The target is the Tc toxin complex TcA C-terminal TcB-binding domain-containing protein from Pseudomonas.

Target sequence: MSLLQMHSAYLKNNKRDLEIRKTVSLEALKAMDPASSINKSWDGEGGVKQTLETTGTCEFELTQKMFDDDYKDQNHYLRRIKTISVTLPVTVGPYQDICAVLSQSYSKVEMSATQGTAKENLRASQQIALSHGVDDNGQFQLNFQDERYLPFEYTGAISSWSLTFTSPGTQMAMIKSLTDIIVHISYTARREGGAL

Starting minibinder sequence: SSEEERQETLREFEGIAREVMAMDEANPELLDNAPDELMDRMADALEMAGRVDPVYAPLAAEFRARRAAGASKRRMAYDFLDWAFEFLLN

All structures are predicted, and each outcome reflects a computed score for the interface rather than a measurement.

Trial 1 changes binder Asp82 to Arg and comes out far behind the starting design in the prediction. On helix 5, Asp82 forms salt bridges with target Arg16 and Arg190 and a hydrogen bond with target Tyr10. The variant cannot be placed reliably, probably because it brings a positive charge to two arginines.

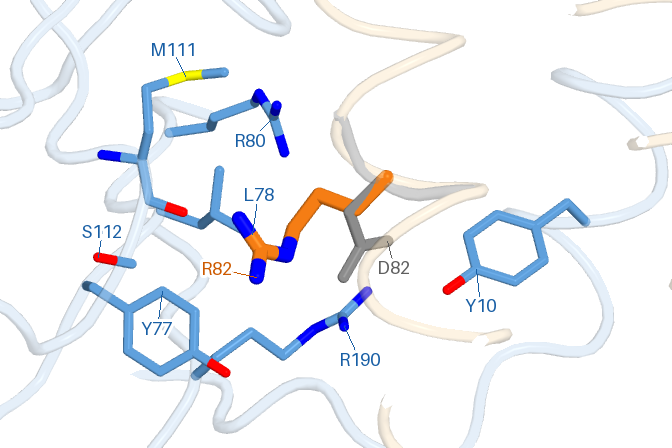
Asp82 to Arg, overlaid on the earlier pose, with the old side chain gray, the new one orange, and target residues including Tyr10, Leu78 and Arg190 blue. Dashes in these pictures mark polar contacts in a single prediction; some don't hold up in repeat predictions, and the text doesn't count them.

Trial 2, binder Trp83 to Arg, is far inferior by the score. This helix 5 tryptophan lies against target Met111 and hydrogen-bonds to its backbone. With arginine, no dependable pose emerges, suggesting that a flexible, charged chain cannot stand in for the broad ring.

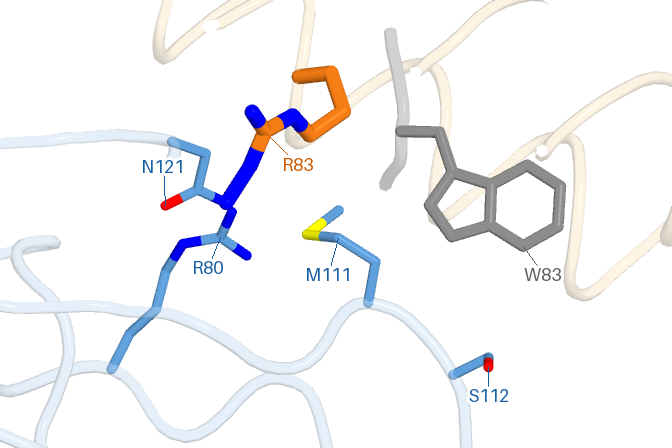
Trp83 to Arg, beside target Arg80, Met111 and Ser112.

Trial 3 combines binder Phe13 to Thr with Phe85 to His and falls far behind in the prediction. Phe13 on helix 1 only grazes target Leu3, while Phe85 on helix 5 nestles among target Leu3, Met6, His7 and Tyr10. The variant's placement is uncertain. Losing hydrophobic bulk could harm the interface or the binder's fold, and either replacement could be responsible.

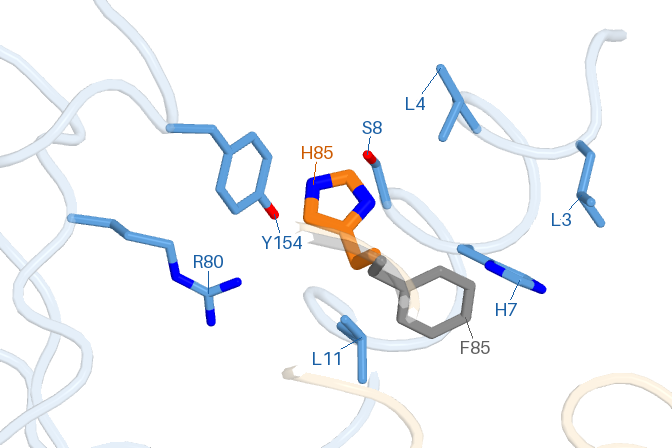
Phe85 to His, with target Leu3, His7 and Tyr154.

Trial 4 pairs binder Pro54 to Asp with Glu62 to Leu and comes out ahead in the prediction. Both sit on helix 4. Position 54 has no lasting target contact before or after, and Leu62 merely brushes target Ser112 and Thr114, with which Glu62 forms hydrogen bonds. Elsewhere, binder Val55 gains contact with target Thr117, and packing around target Met6 rearranges. These contacts neither explain the gain clearly nor single out one replacement. Both enter the working design.

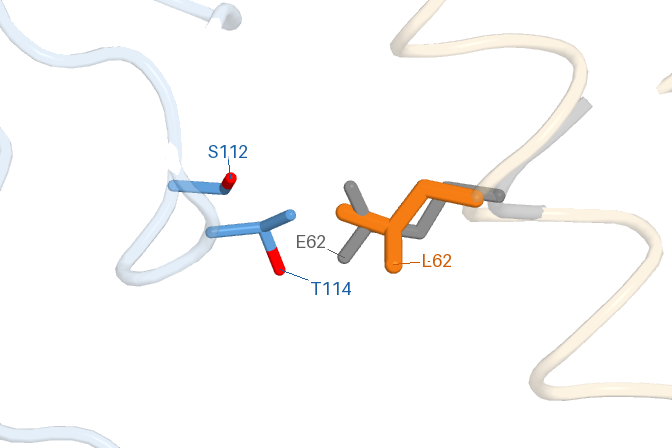
Glu62 to Leu, next to target Ser112 and Thr114.

Trial 5, binder Leu89 to Tyr, is about level with the working design by the score. At the end of helix 5, tyrosine keeps the contacts with target Leu3 and His7 and adds hydrogen bonds to the backbone of target Leu3 and Leu4. Binder Phe85 loses touch with target Leu3, which may offset them. Leu89 stays.

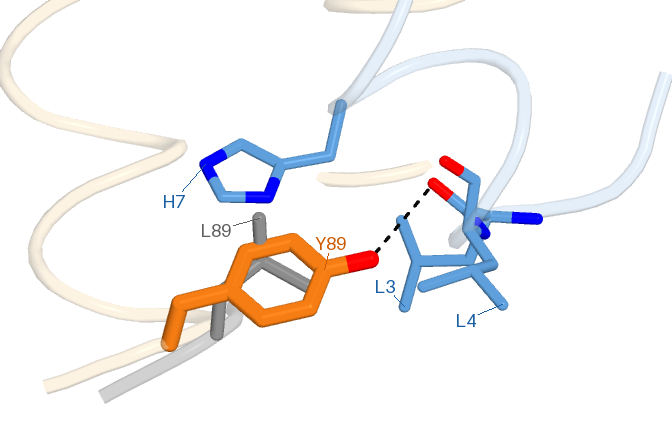
Leu89 to Tyr, with target Leu3, Leu4 and His7.

In trial 6, binder Ala17 to Phe comes out behind in the prediction. The helix 1 alanine scarcely reaches target Met6, whereas phenylalanine presses against target Met6 and Tyr10. Binder Met21 loses those same partners, so the ring seems to displace existing packing. Ala17 is retained.

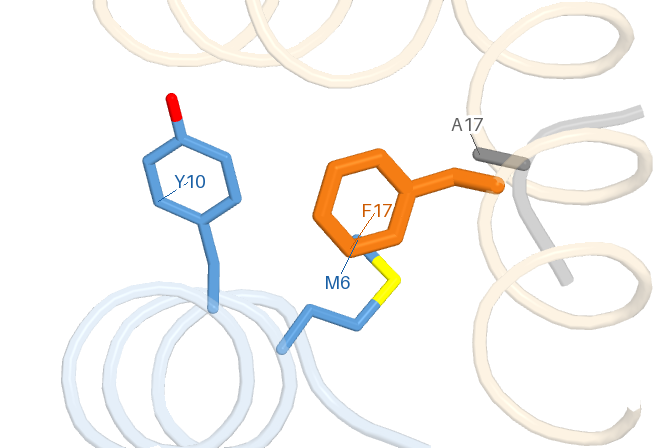
Ala17 to Phe, beside target Met6 and Tyr10.

Binder Met21 to Phe, in trial 7, leaves the score essentially unchanged and is not kept. One turn along from Ala17, the ring preserves methionine's contacts with target Met6, Ala9 and Tyr10 and also reaches target Met1. There appears to be room for an aromatic group here, but no reward.

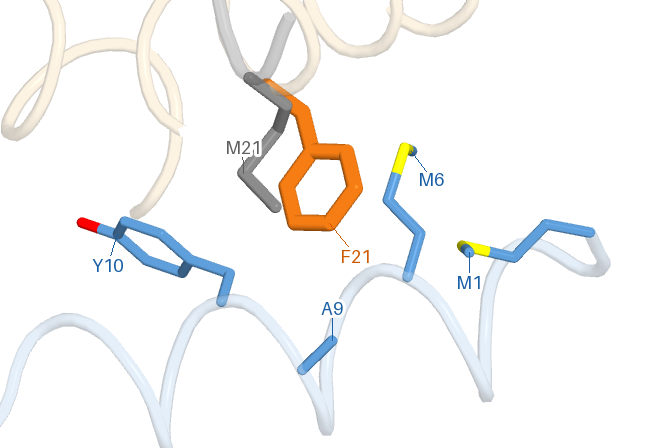
Met21 to Phe, with target Met1, Met6, Ala9 and Tyr10.

Trial 8 changes binder Leu81 to Ile and roughly ties in the prediction. Either side chain rests against target Tyr10 from helix 5. The salt bridge from binder Asp79 to target Arg16 disappears, hinting that it is not indispensable. The working design keeps Leu81.

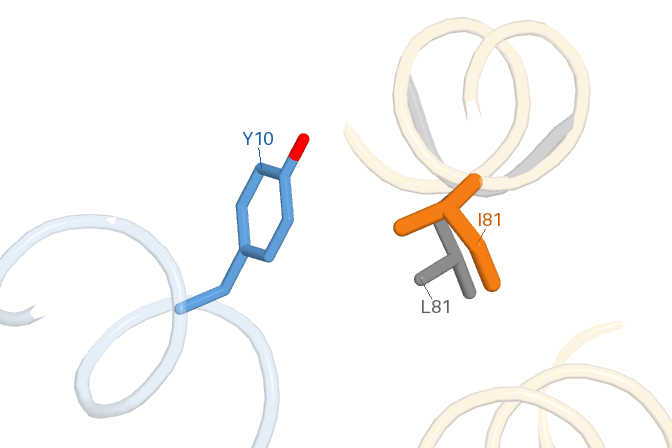
Leu81 to Ile, next to target Tyr10.

By the score, trial 9, binder Tyr56 to Leu, is far inferior. The helix 4 tyrosine only skims target Met111 and Lys119, and leucine actually sits more closely against Met111. However, binder Leu59 loses target Thr117, and binder Glu86 loses target Lys119. Tyrosine may hold neighboring side chains in place, a role its own target contacts would not reveal.

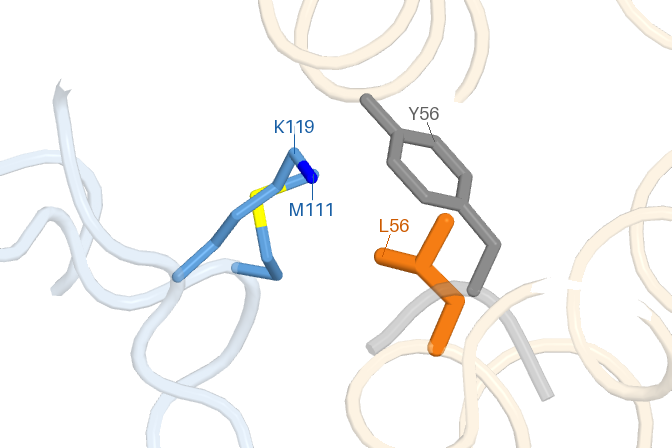
Tyr56 to Leu, with target Met111 and Lys119.

Trial 10 joins binder Asp79 to Gln with Glu86 to Leu and comes out behind in the prediction. Helix 5 gives up two salt bridges, from Asp79 to target Arg16 and from Glu86 to target Arg80. Gln79 instead hydrogen-bonds to target Tyr77, while Leu86 meets target Leu78, Met111 and Leu122. Removing two acids from beside a basic surface may be costly, but the two effects cannot be separated.

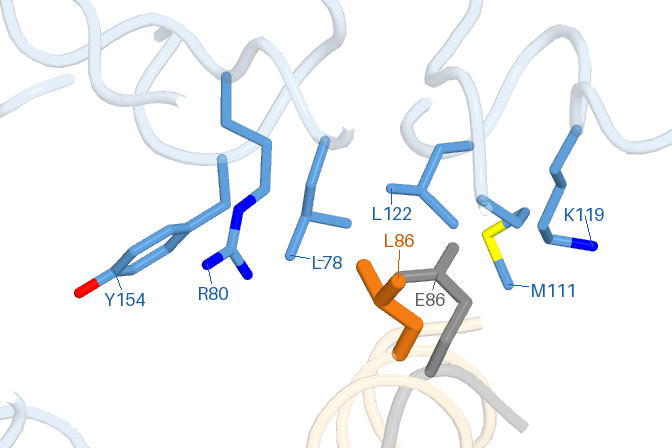
Glu86 to Leu, among target Leu78, Arg80, Met111 and Leu122.

Trial 11, binder Arg18 to Glu, makes little difference to the score and is set aside. This helix 1 position loses its hydrogen bond to the backbone of target Met1 but still touches target Met6. Binder Glu14 gains a hydrogen bond to the backbone of target Leu3, perhaps compensating.

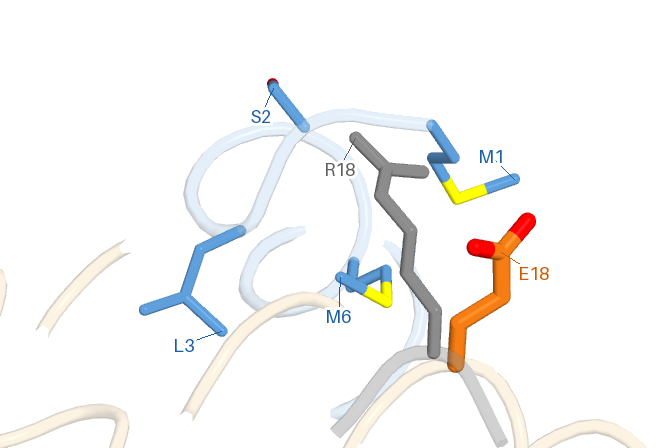
Arg18 to Glu, near target Met1, Leu3 and Met6.

With binder Leu59 to Met and Asp82 to Tyr, trial 12 is inferior by the score. On helix 4, Met59 keeps target Met111 but loses target Thr117. Tyr82 lies against target Leu11, Leu78 and Arg190 and hydrogen-bonds to target Asp17, but lacks aspartate's two salt bridges. The pose shifts, and binder Asp79 also loses its bridge to target Arg16. Lost charge pairing is a plausible cause, though Met59 may contribute.

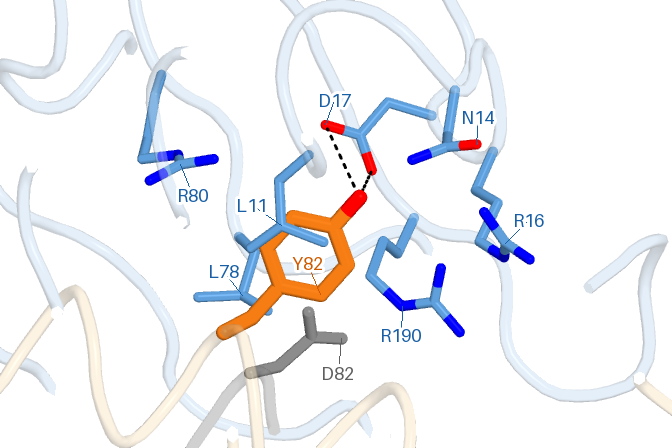
Asp82 to Tyr, with target Leu11, Arg16, Asp17 and Arg190.

In trial 13, binder Glu86 to Arg lands far behind in the prediction. Arginine reaches target Val109 and Tyr154, but puts a positive charge beside target Arg80 in place of a salt bridge. Binder Asp79 and Asp82 both lose their bridges to target Arg16. Repulsion probably unsettles this face of helix 5, outweighing the added contacts.

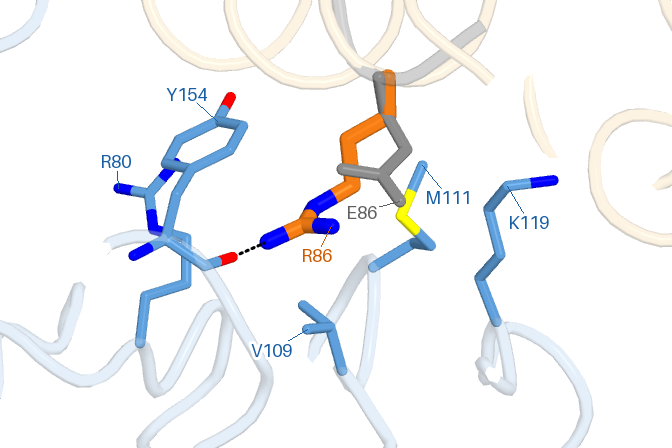
Glu86 to Arg, beside target Arg80, Val109 and Tyr154.

Trial 14 changes binder Arg66 to Asn, and the prediction is about even. The helix 4 arginine makes only glancing contact with target Glu192, and asparagine has no consistent partner, so that contact seems to matter little. Arg66 remains.

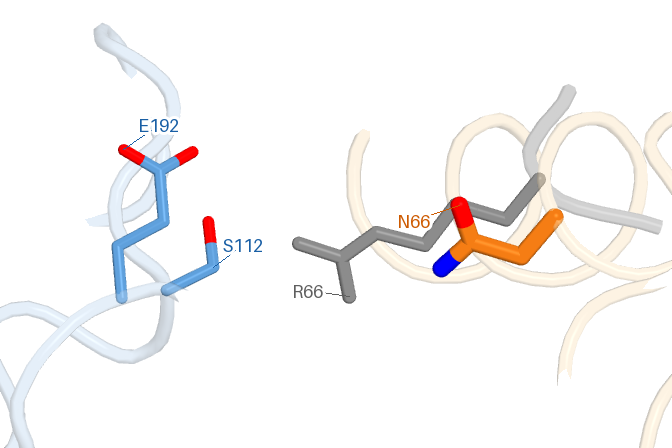
Arg66 to Asn, with target Ser112 and Glu192.

Trial 15, binder Arg66 to Tyr, is far inferior by the score. Tyrosine also finds no steady partner, but here the binder shifts, separating its Val55 from target Lys119 and its Asp79 from target Arg16. Since asparagine is tolerated, the bulky ring is a likelier cause than the missing charge, although the contacts do not show how it acts.

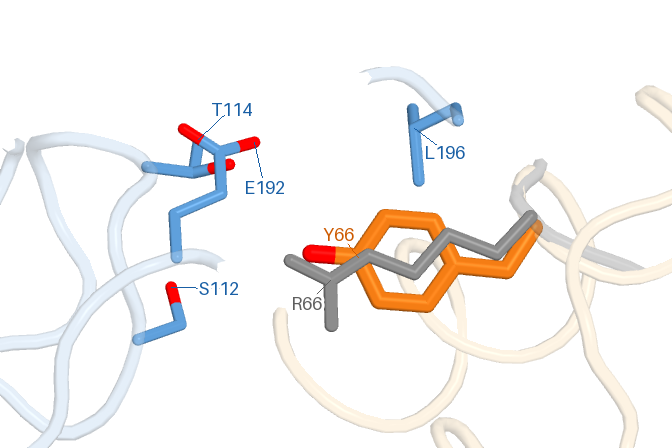
Arg66 to Tyr, with target Ser112, Thr114, Glu192 and Leu196.

In trial 16, binder Glu86 to Met comes out far ahead in the prediction. The salt bridge with target Arg80 gives way to packing against target Arg80, Val109 and Met111. Binder Phe85 gains target Tyr154 and binder Leu62 settles against target Thr114, while helix 1 sheds some contacts. A flexible, unbranched, neutral chain may suit this partly hydrophobic site particularly well. Hydrophobicity alone may not suffice, given trial 10, although leucine there comes with another replacement. Met86 joins the working design.

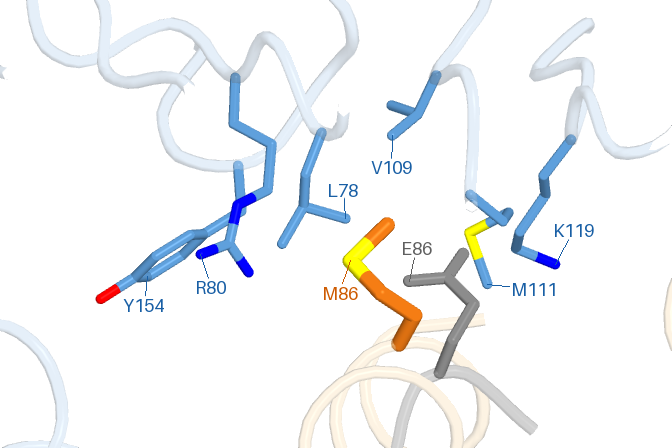
Glu86 to Met, among target Arg80, Val109, Met111 and Tyr154.

Trial 17, binder Met86 to Lys, falls far behind the new working design in the prediction. Methionine fits against target Arg80, Val109 and Met111, whereas the lysine variant has no reliable pose. Lysine is also long and unbranched, so its positive charge near target Arg80 is the likely problem, as with arginine.

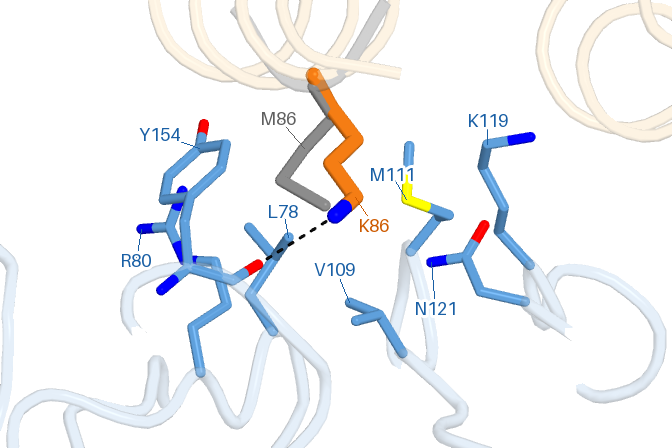
Met86 to Lys, with target Arg80, Val109, Met111 and Lys119.

Trial 18 combines binder Glu14 to Leu with Glu25 to Lys and is about equal by the score. On helix 1, position 14 trades a hydrogen bond with target Ser2 for hydrophobic contact with target Leu3 and Met6. Position 25 loses a faint contact with target Lys12. The effects may be small or may cancel, and neither replacement is kept.

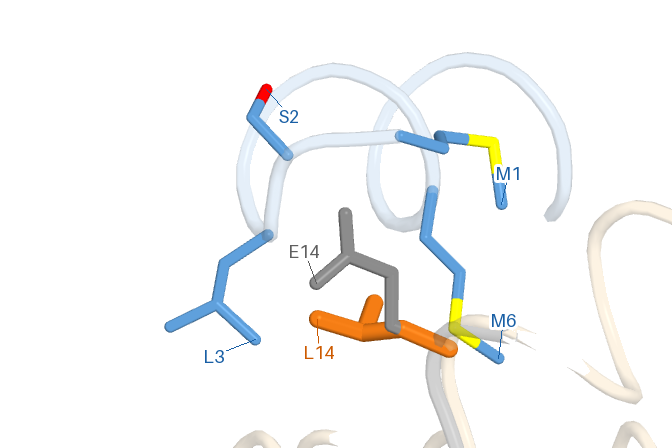
Glu14 to Leu, near target Ser2, Leu3 and Met6.

The best design overall comes from trial 16. It carries Pro54 to Asp, Glu62 to Leu and Glu86 to Met, comes out far ahead of the start in the prediction, and has a confidently modelled interface.

Final sequence: SSEEERQETLREFEGIAREVMAMDEANPELLDNAPDELMDRMADALEMAGRVDDVYAPLAALFRARRAAGASKRRMAYDFLDWAFMFLLN

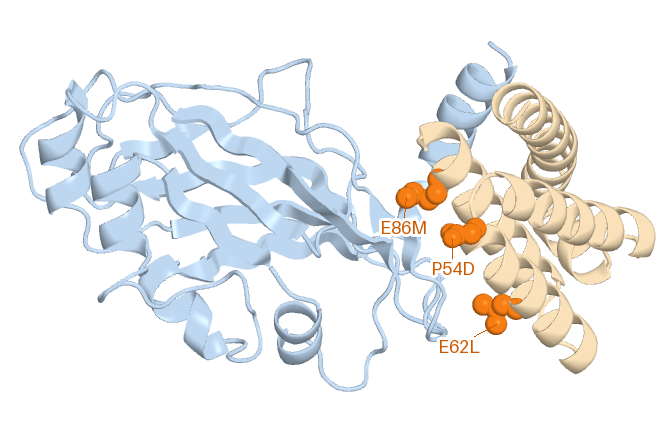
The final complex, with the target pale blue, the binder pale orange, and side chains that differ from the start as orange spheres.

The predictions favor a binder whose helix 5 carries the interface: aspartate at 82 for target Arg16 and Arg190, tryptophan at 83 against target Met111, and neutral, flexible methionine at 86 against target Arg80, Val109 and Met111. Binder Phe85, beside target His7, Tyr10 and Tyr154, also looks worth keeping, as do binder Asp54 and Leu62, though that evidence comes from paired replacements.

Binder positions 14, 18, 21, 25, 81 and 89 accept the alternatives tried without predicted gain. The predictions disfavor positive charge at binder positions 82, 83 and 86, bulky rings at 17 and 66, and leucine in place of Tyr56. They favor side chains that fit the local charge and shape without dislodging their neighbors over those that merely add contacts.